The target is an HhH-GPD domain-containing protein from Glycine subgen. Soja, possibly a single domain of it.

Target sequence: MSLLALLQDDKLEQESPEPVLDGLVRTVLSQNTTEANSQKAFASLKSSFPSWEHVLCAESKDVENVIRCGGLAPTKASCIKNVLRCLRERRGELCLEYLRDLSIDEIKAEISLVPKW

Starting nanobody, numbered sequentially along the chain: QVQLQESGGGLVQAGGSLRLSCAASGSISSLDALGWYRQAPGKLRELVAAITKSDLLGYADSVKGRFTISRDNAKNTVYLQMNSLKAEDTAVYYCNAAREEGGRLLDYWGQGTQVTVSS

Co-folded model of the target and the binder:
């Protein structure tokens, strides 16, 4: 599943205390698994790594081990780390809050310019 | 609250080595992560190396293979061994401790120690 498809939903427009990046990772973890297993994988990720910077800096196999209950762990870990790496390279910080201020069309344009997403 | 005090910074020639220490005022075994950040002039503070309470390690790509983080729980101290230093490693290095409490991340910071790498 493309990360572009995940960003076509209204999730970025809802009034939520959850950071946009957290929601994106949660969506990646929900692919091809149950809601219960994806929530367990997300909780395990958050309890094992205090921040997304820690996840970015961790070895991929350690991230895989932490999220393995959600299935497809190598693919999901690679996807998460690639998003984090691209975000740091493009914006210098691991934050997607600026997307809340963009229209859906602007969001699609933003992510289509980053071929590694 | 945890208080952190860094030591070991200084001036070193390129290619040299330096070991940073960070002493904590309380037990470090209950903290969710310990690590080192750095900030060079005009740049954002970046995570350099971290160790979680489950002993998962992380390193910035720019320091992998040259820097090693470790800790001694009995001494409540975390270390950063820095080898093969380069000019771009020049920065203020900050010890950091993180604790998750009620879904929030609480950070504790040392005052920083200057590392300067001369050519």

All structures and binding outcomes described here were computed, and none was measured.

The first step, Gly58→Tyr in the nanobody's CDR2, ranked worse than the starting design. The glycine had only grazed the target's Cys57 and Ala58, and with tyrosine there the complex could not be placed reliably. A large ring may not fit where the backbone runs so near the target.

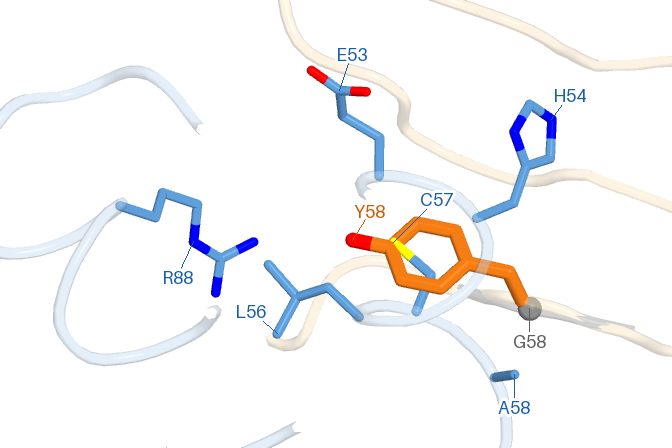
Gly58→Tyr overlaid on the earlier pose near target Glu53, His54, Cys57 and Ala58, with the old side chain gray, the new one orange and target residues blue. The close-ups each come from a single predicted structure, whose polar contacts are dashed; the description keeps to bonds found in a majority of the models.

With Leu56→Phe, also in CDR2, predicted binding was stronger. Leucine had rested against the target's Phe49 and Asp62; phenylalanine kept both and reached Ser48 and Val66 as well. The broader ring probably covered this partly hydrophobic patch more fully, and the variant became the incumbent.

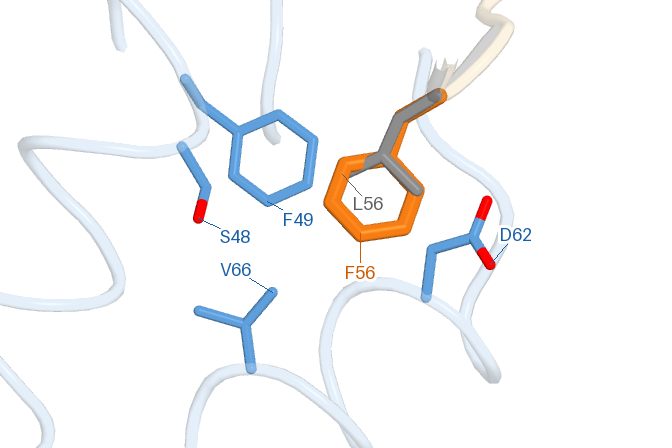
Leu56→Phe with target Ser48, Phe49, Asp62 and Val66.

Asp32→Phe in CDR1 came out far ahead in the prediction and was carried forward. Aspartate had made only marginal contact with the target's Pro50, whereas phenylalanine lay along Ser47, Ser48, Phe49 and Pro50. Trading a carboxylate, which is costly to bury, for a nonpolar ring plausibly suited this uncharged stretch. The binder's Leu44 lost touch with target Gly92 along the way.

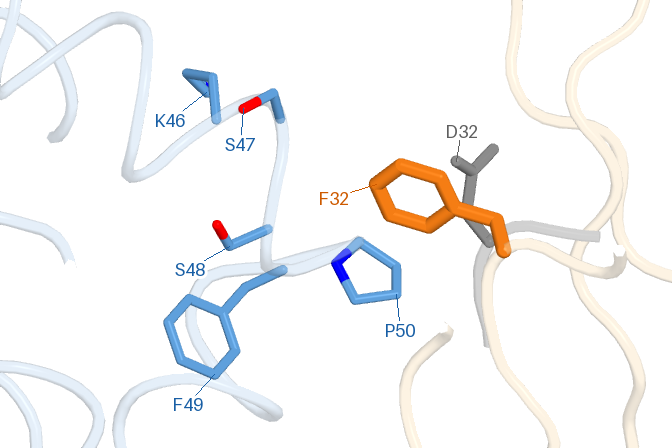
Asp32→Phe beside the target segment from Lys46 to Pro50.

Phe32→Met was predicted to be neutral, so phenylalanine stayed. Methionine held on to the target's Ser47, Phe49 and Pro50 but not Ser48. Elsewhere, binder Thr52 met Phe49 and binder Ala98 met Pro50, while a salt bridge from binder Asp61 to target Arg85 disappeared. Aromaticity itself seemed dispensable at position 32.

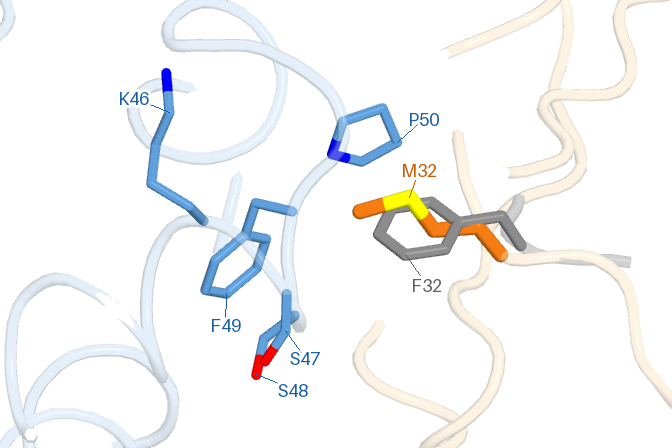
Phe32→Met beside target residues Lys46 to Pro50.

The next step, Gly58→Phe, ranked far worse than the incumbent. Glycine's faint contact with target Cys57 and Ala58 gave way to a complex with no dependable orientation. Since tyrosine had behaved similarly, the likely problem was the bulk of the ring, with or without a hydroxyl.

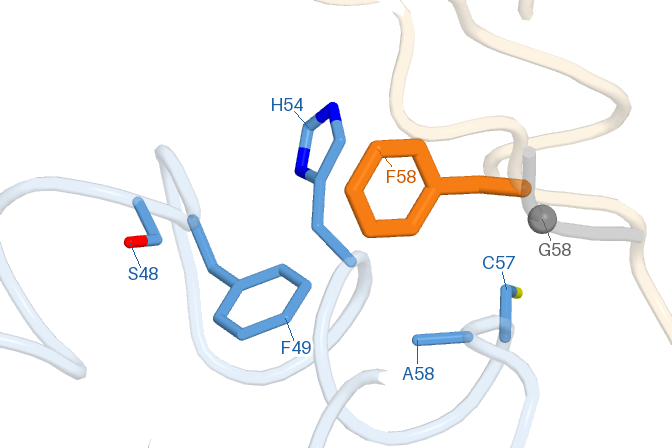
Gly58→Phe with target Ser48, Phe49, His54, Cys57 and Ala58.

For Phe32→Leu/Ser54→Pro/Leu57→Lys/Gly58→Pro, predicted binding was much weaker, and the set was discarded. In the incumbent, Phe32 had covered the target's Ser47 to Pro50, Ser54 had made no lasting contact, and Leu57 and Gly58 had only skimmed the surface around target Cys57 and Ala58. The variant had no trustworthy pose. Two prolines and a new charge could have distorted CDR2, but no single substitution could be blamed.

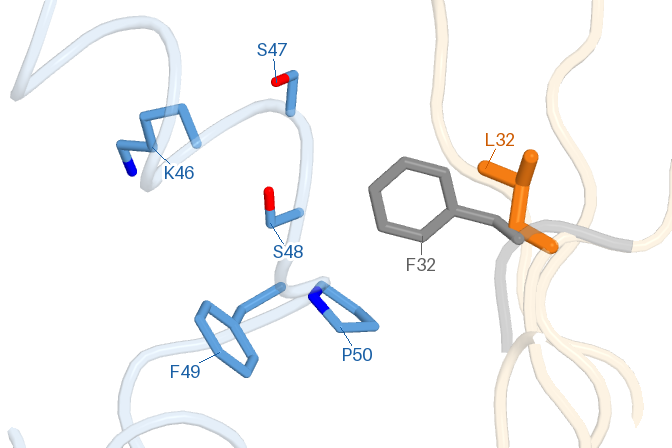
Phe32→Leu overlaid on the earlier pose, with target Lys46 to Pro50.

The modelled interface improved with Phe32→Leu/Gly58→Pro/Ala98→Tyr/Glu100→Arg, which became the incumbent. Leu32 covered less than phenylalanine had, keeping target Ser48 and Pro50, but Pro58 settled against His54, Cys57 and Ala58. In CDR3, neither Ala98 nor Glu100 had engaged the target steadily; now Tyr98 lay against Pro50 and His54, and Arg100 donated a hydrogen bond to the backbone of Lys46. Binder Thr52 gained contact with Phe49, and the Asp61 salt bridge to target Arg85 was lost.

Proline may have fitted where larger rings had not, and tyrosine offers a good face for proline and histidine, though the credit belonged to the whole set. Leu32 and Pro58 had also appeared in the preceding step, so their effect evidently depended on the accompanying substitutions.

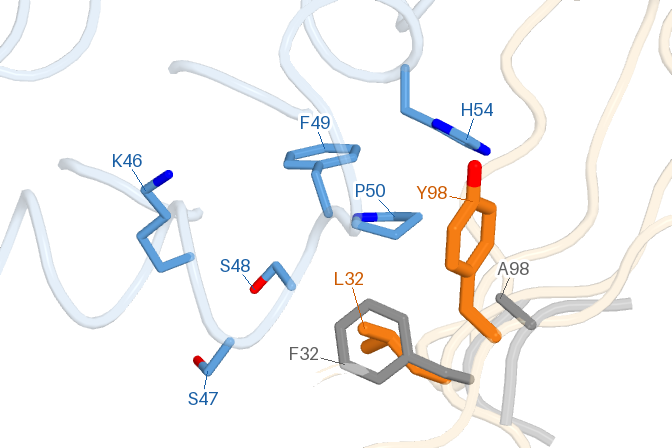
Phe32→Leu and Ala98→Tyr with target Lys46 to Pro50 and His54.

Leu32→Ala left the ranking essentially unchanged, and leucine was retained. Alanine gave up the contacts with target Ser48 and Pro50, while binder Arg100 moved against Ser47 and hydrogen-bonded to its backbone. That may have compensated, and with Tyr98 also covering Pro50, position 32 appeared to matter less than it had earlier.

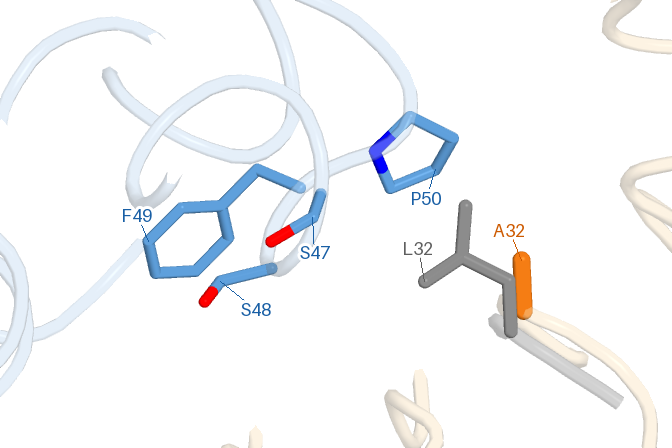
Leu32→Ala with target Ser47, Ser48, Phe49 and Pro50.

Ser30→Gly/Leu34→Val/Phe56→Leu/Arg100→Glu fell far behind in the prediction, with no well-defined binding mode. The set removed the ring that met target Phe49, Asp62 and Val66, along with the arginine bonded to the Lys46 backbone. Ser30 and Leu34 had no steady partners on the target, although changing them might have altered the shape of CDR1. These effects could not be separated.

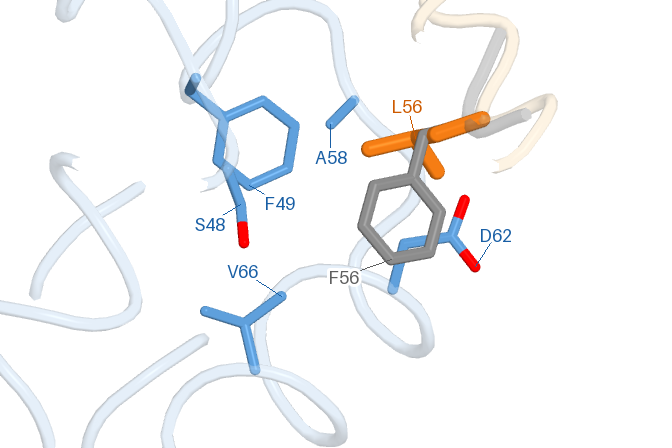
Phe56→Leu overlaid on the earlier pose, with target Ser48, Phe49, Ala58, Asp62 and Val66.

Leu57→Val in CDR2 made no appreciable difference to predicted binding and was not adopted. Both side chains merely brushed the target's Asp62, as expected of a peripheral position. Binder Leu32 also slipped away from Ser48, at no evident cost.

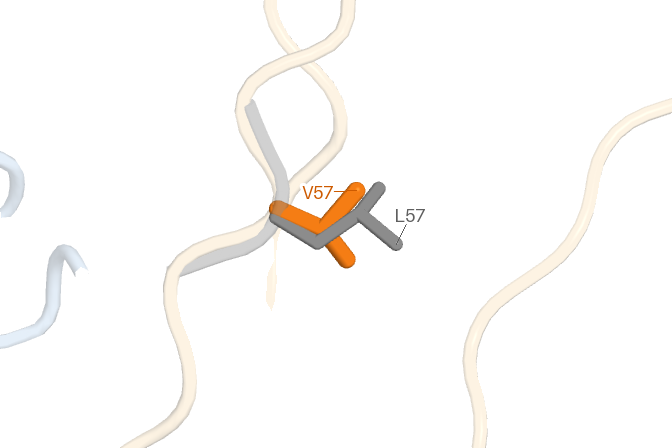
Leu57→Val, with no target residue close enough to be drawn.

Ala50→Ser, at the start of CDR2, ranked level with the incumbent, which stayed in place. Serine turned a glancing contact with target His54 into a hydrogen bond, and binder Leu32 again lost Ser48. The new bond may only have repaid the cost of taking a hydroxyl out of water.

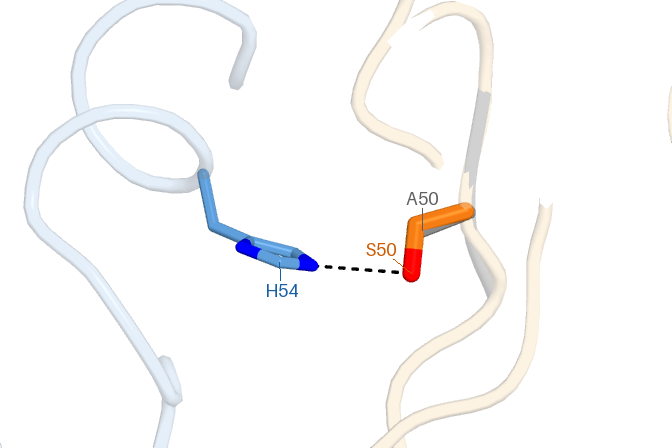
Ala50→Ser with target His54.

Under Leu32→Asn/Phe56→Leu/Tyr98→Ala/Arg100→Glu, the modelled interface deteriorated. Asn32 lost target Ser48 and scarcely reached Pro50, Leu56 kept Phe49 and Asp62 but lost Val66, and Ala98 kept Pro50 but lost His54. Glu100, which cannot donate arginine's hydrogen bond, found no stable partner. Contacts thinned at every altered position, so the loss was probably shared, and the incumbent stood.

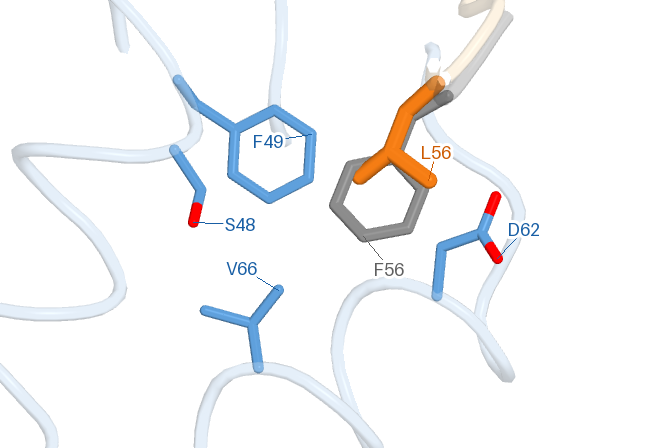
Phe56→Leu with target Ser48, Phe49, Asp62 and Val66.

Tyr59→Ala, at the end of CDR2, was predicted to be strongly deleterious. Tyr59 had formed a main-chain hydrogen bond with the backbone of target Cys57. With alanine that bond vanished, the nanobody shifted, and its Thr52 left Phe49. Alanine has the same backbone groups, so the tyrosine side chain presumably helped hold them in position.

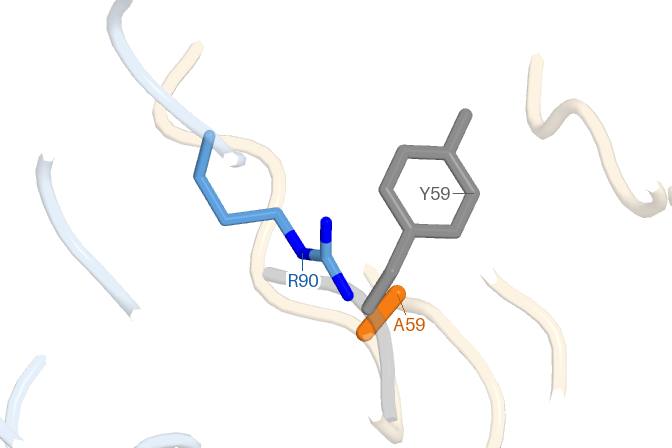
Tyr59→Ala, with the old binder overlaid on the new pose and target Arg90 drawn.

Tyr59→Met also ranked far below the incumbent. In place of the arrangement with the backbone bond to target Cys57, no credible docking emerged. A long, flexible hydrophobic side chain was evidently no replacement, which suggested a need for tyrosine's rigid ring or its hydroxyl.

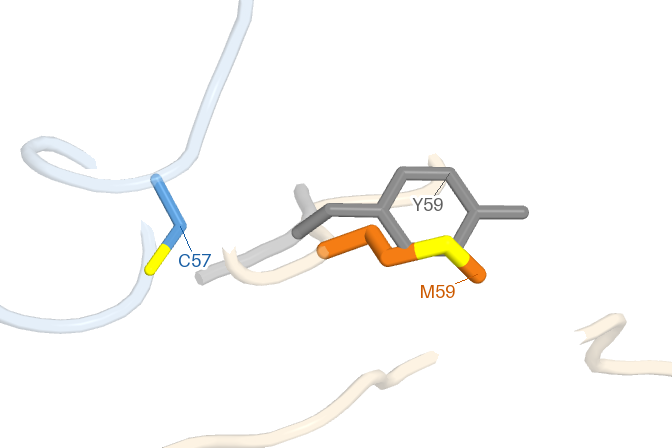
Tyr59→Met with target Cys57.

Predicted binding was far weaker with Leu105→His in CDR3. Leucine had sat against the target's Pro50, and histidine made no consistent contact. Binder Leu32 also lost Ser48, and Tyr98 lost His54. The more polar side chain probably disturbed the nonpolar cluster around Pro50, loosening its neighbours too.

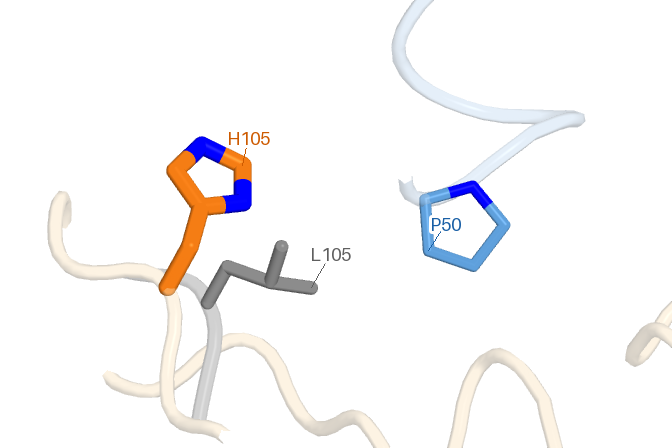
Leu105→His with target Pro50.

Arg100→Gly came out well behind in the prediction, a large loss. The hydrogen bond to the backbone of target Lys46 was no longer possible, and the pose became uncertain. That bond alone did not explain the result, because designs with Glu100 had docked without it. Glycine may additionally have made CDR3 too flexible.

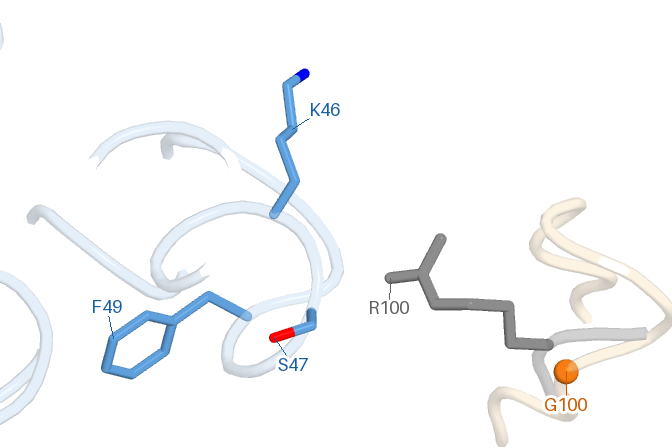
Arg100→Gly overlaid on the earlier pose, with target Lys46, Ser47 and Phe49.

The best design overall was therefore the one from the seventh step, carrying Asp32→Leu/Leu56→Phe/Gly58→Pro/Ala98→Tyr/Glu100→Arg relative to the start. It ranked far better than the starting nanobody, and its interface was predicted with confidence.

Final sequence: QVQLQESGGGLVQAGGSLRLSCAASGSISSLLALGWYRQAPGKLRELVAAITKSDFLPYADSVKGRFTISRDNAKNTVYLQMNSLKAEDTAVYYCNAYRREGGRLLDYWGQGTQVTVSS

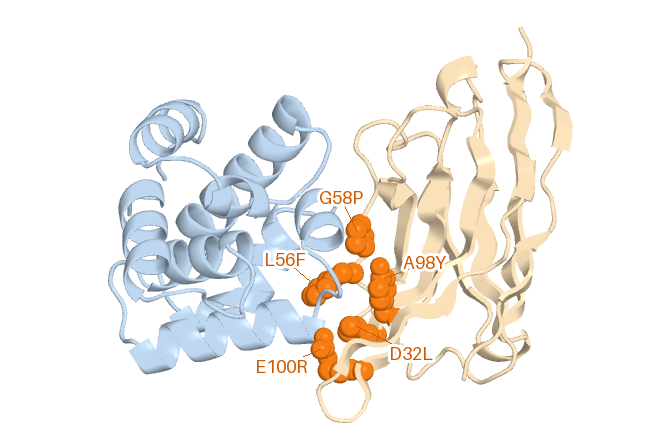
The whole final complex, with the target pale blue, the binder pale orange and the side chains that differ from the start as orange spheres.

For this target, the predictions favor nonpolar and aromatic coverage of Phe49, Pro50 and His54, bordered by hydrogen bonds to the backbone. Around Pro50, the binder supplied Leu32, Ala33, Tyr98 and Leu105, with leucine much preferred to histidine at 105. Position 32 did far better with phenylalanine than with aspartate, accepted methionine, and tolerated alanine once the surrounding contacts had grown. At 56, phenylalanine was favored over leucine for spanning target Phe49, Asp62 and Val66, with binder Thr52 alongside.

Near target Cys57, the predictions favor a compact residue at binder position 58, glycine or, in the right company, proline, followed by tyrosine at 59. Arginine is the preferred residue at 100, where it reached the Lys46 backbone. The framework contributed too, though it was never varied: Leu47 lay against target Glu53, His54 and Cys57 and made a backbone hydrogen bond to Glu53, while Lys64 formed a salt bridge with Glu59. Conservative changes at binder positions 50 and 57 offered no predicted gain. The modelled outcomes argue against aromatic rings at 58, alanine or methionine at 59, glycine at 100, and charged or polar replacements for the side chains covering Pro50.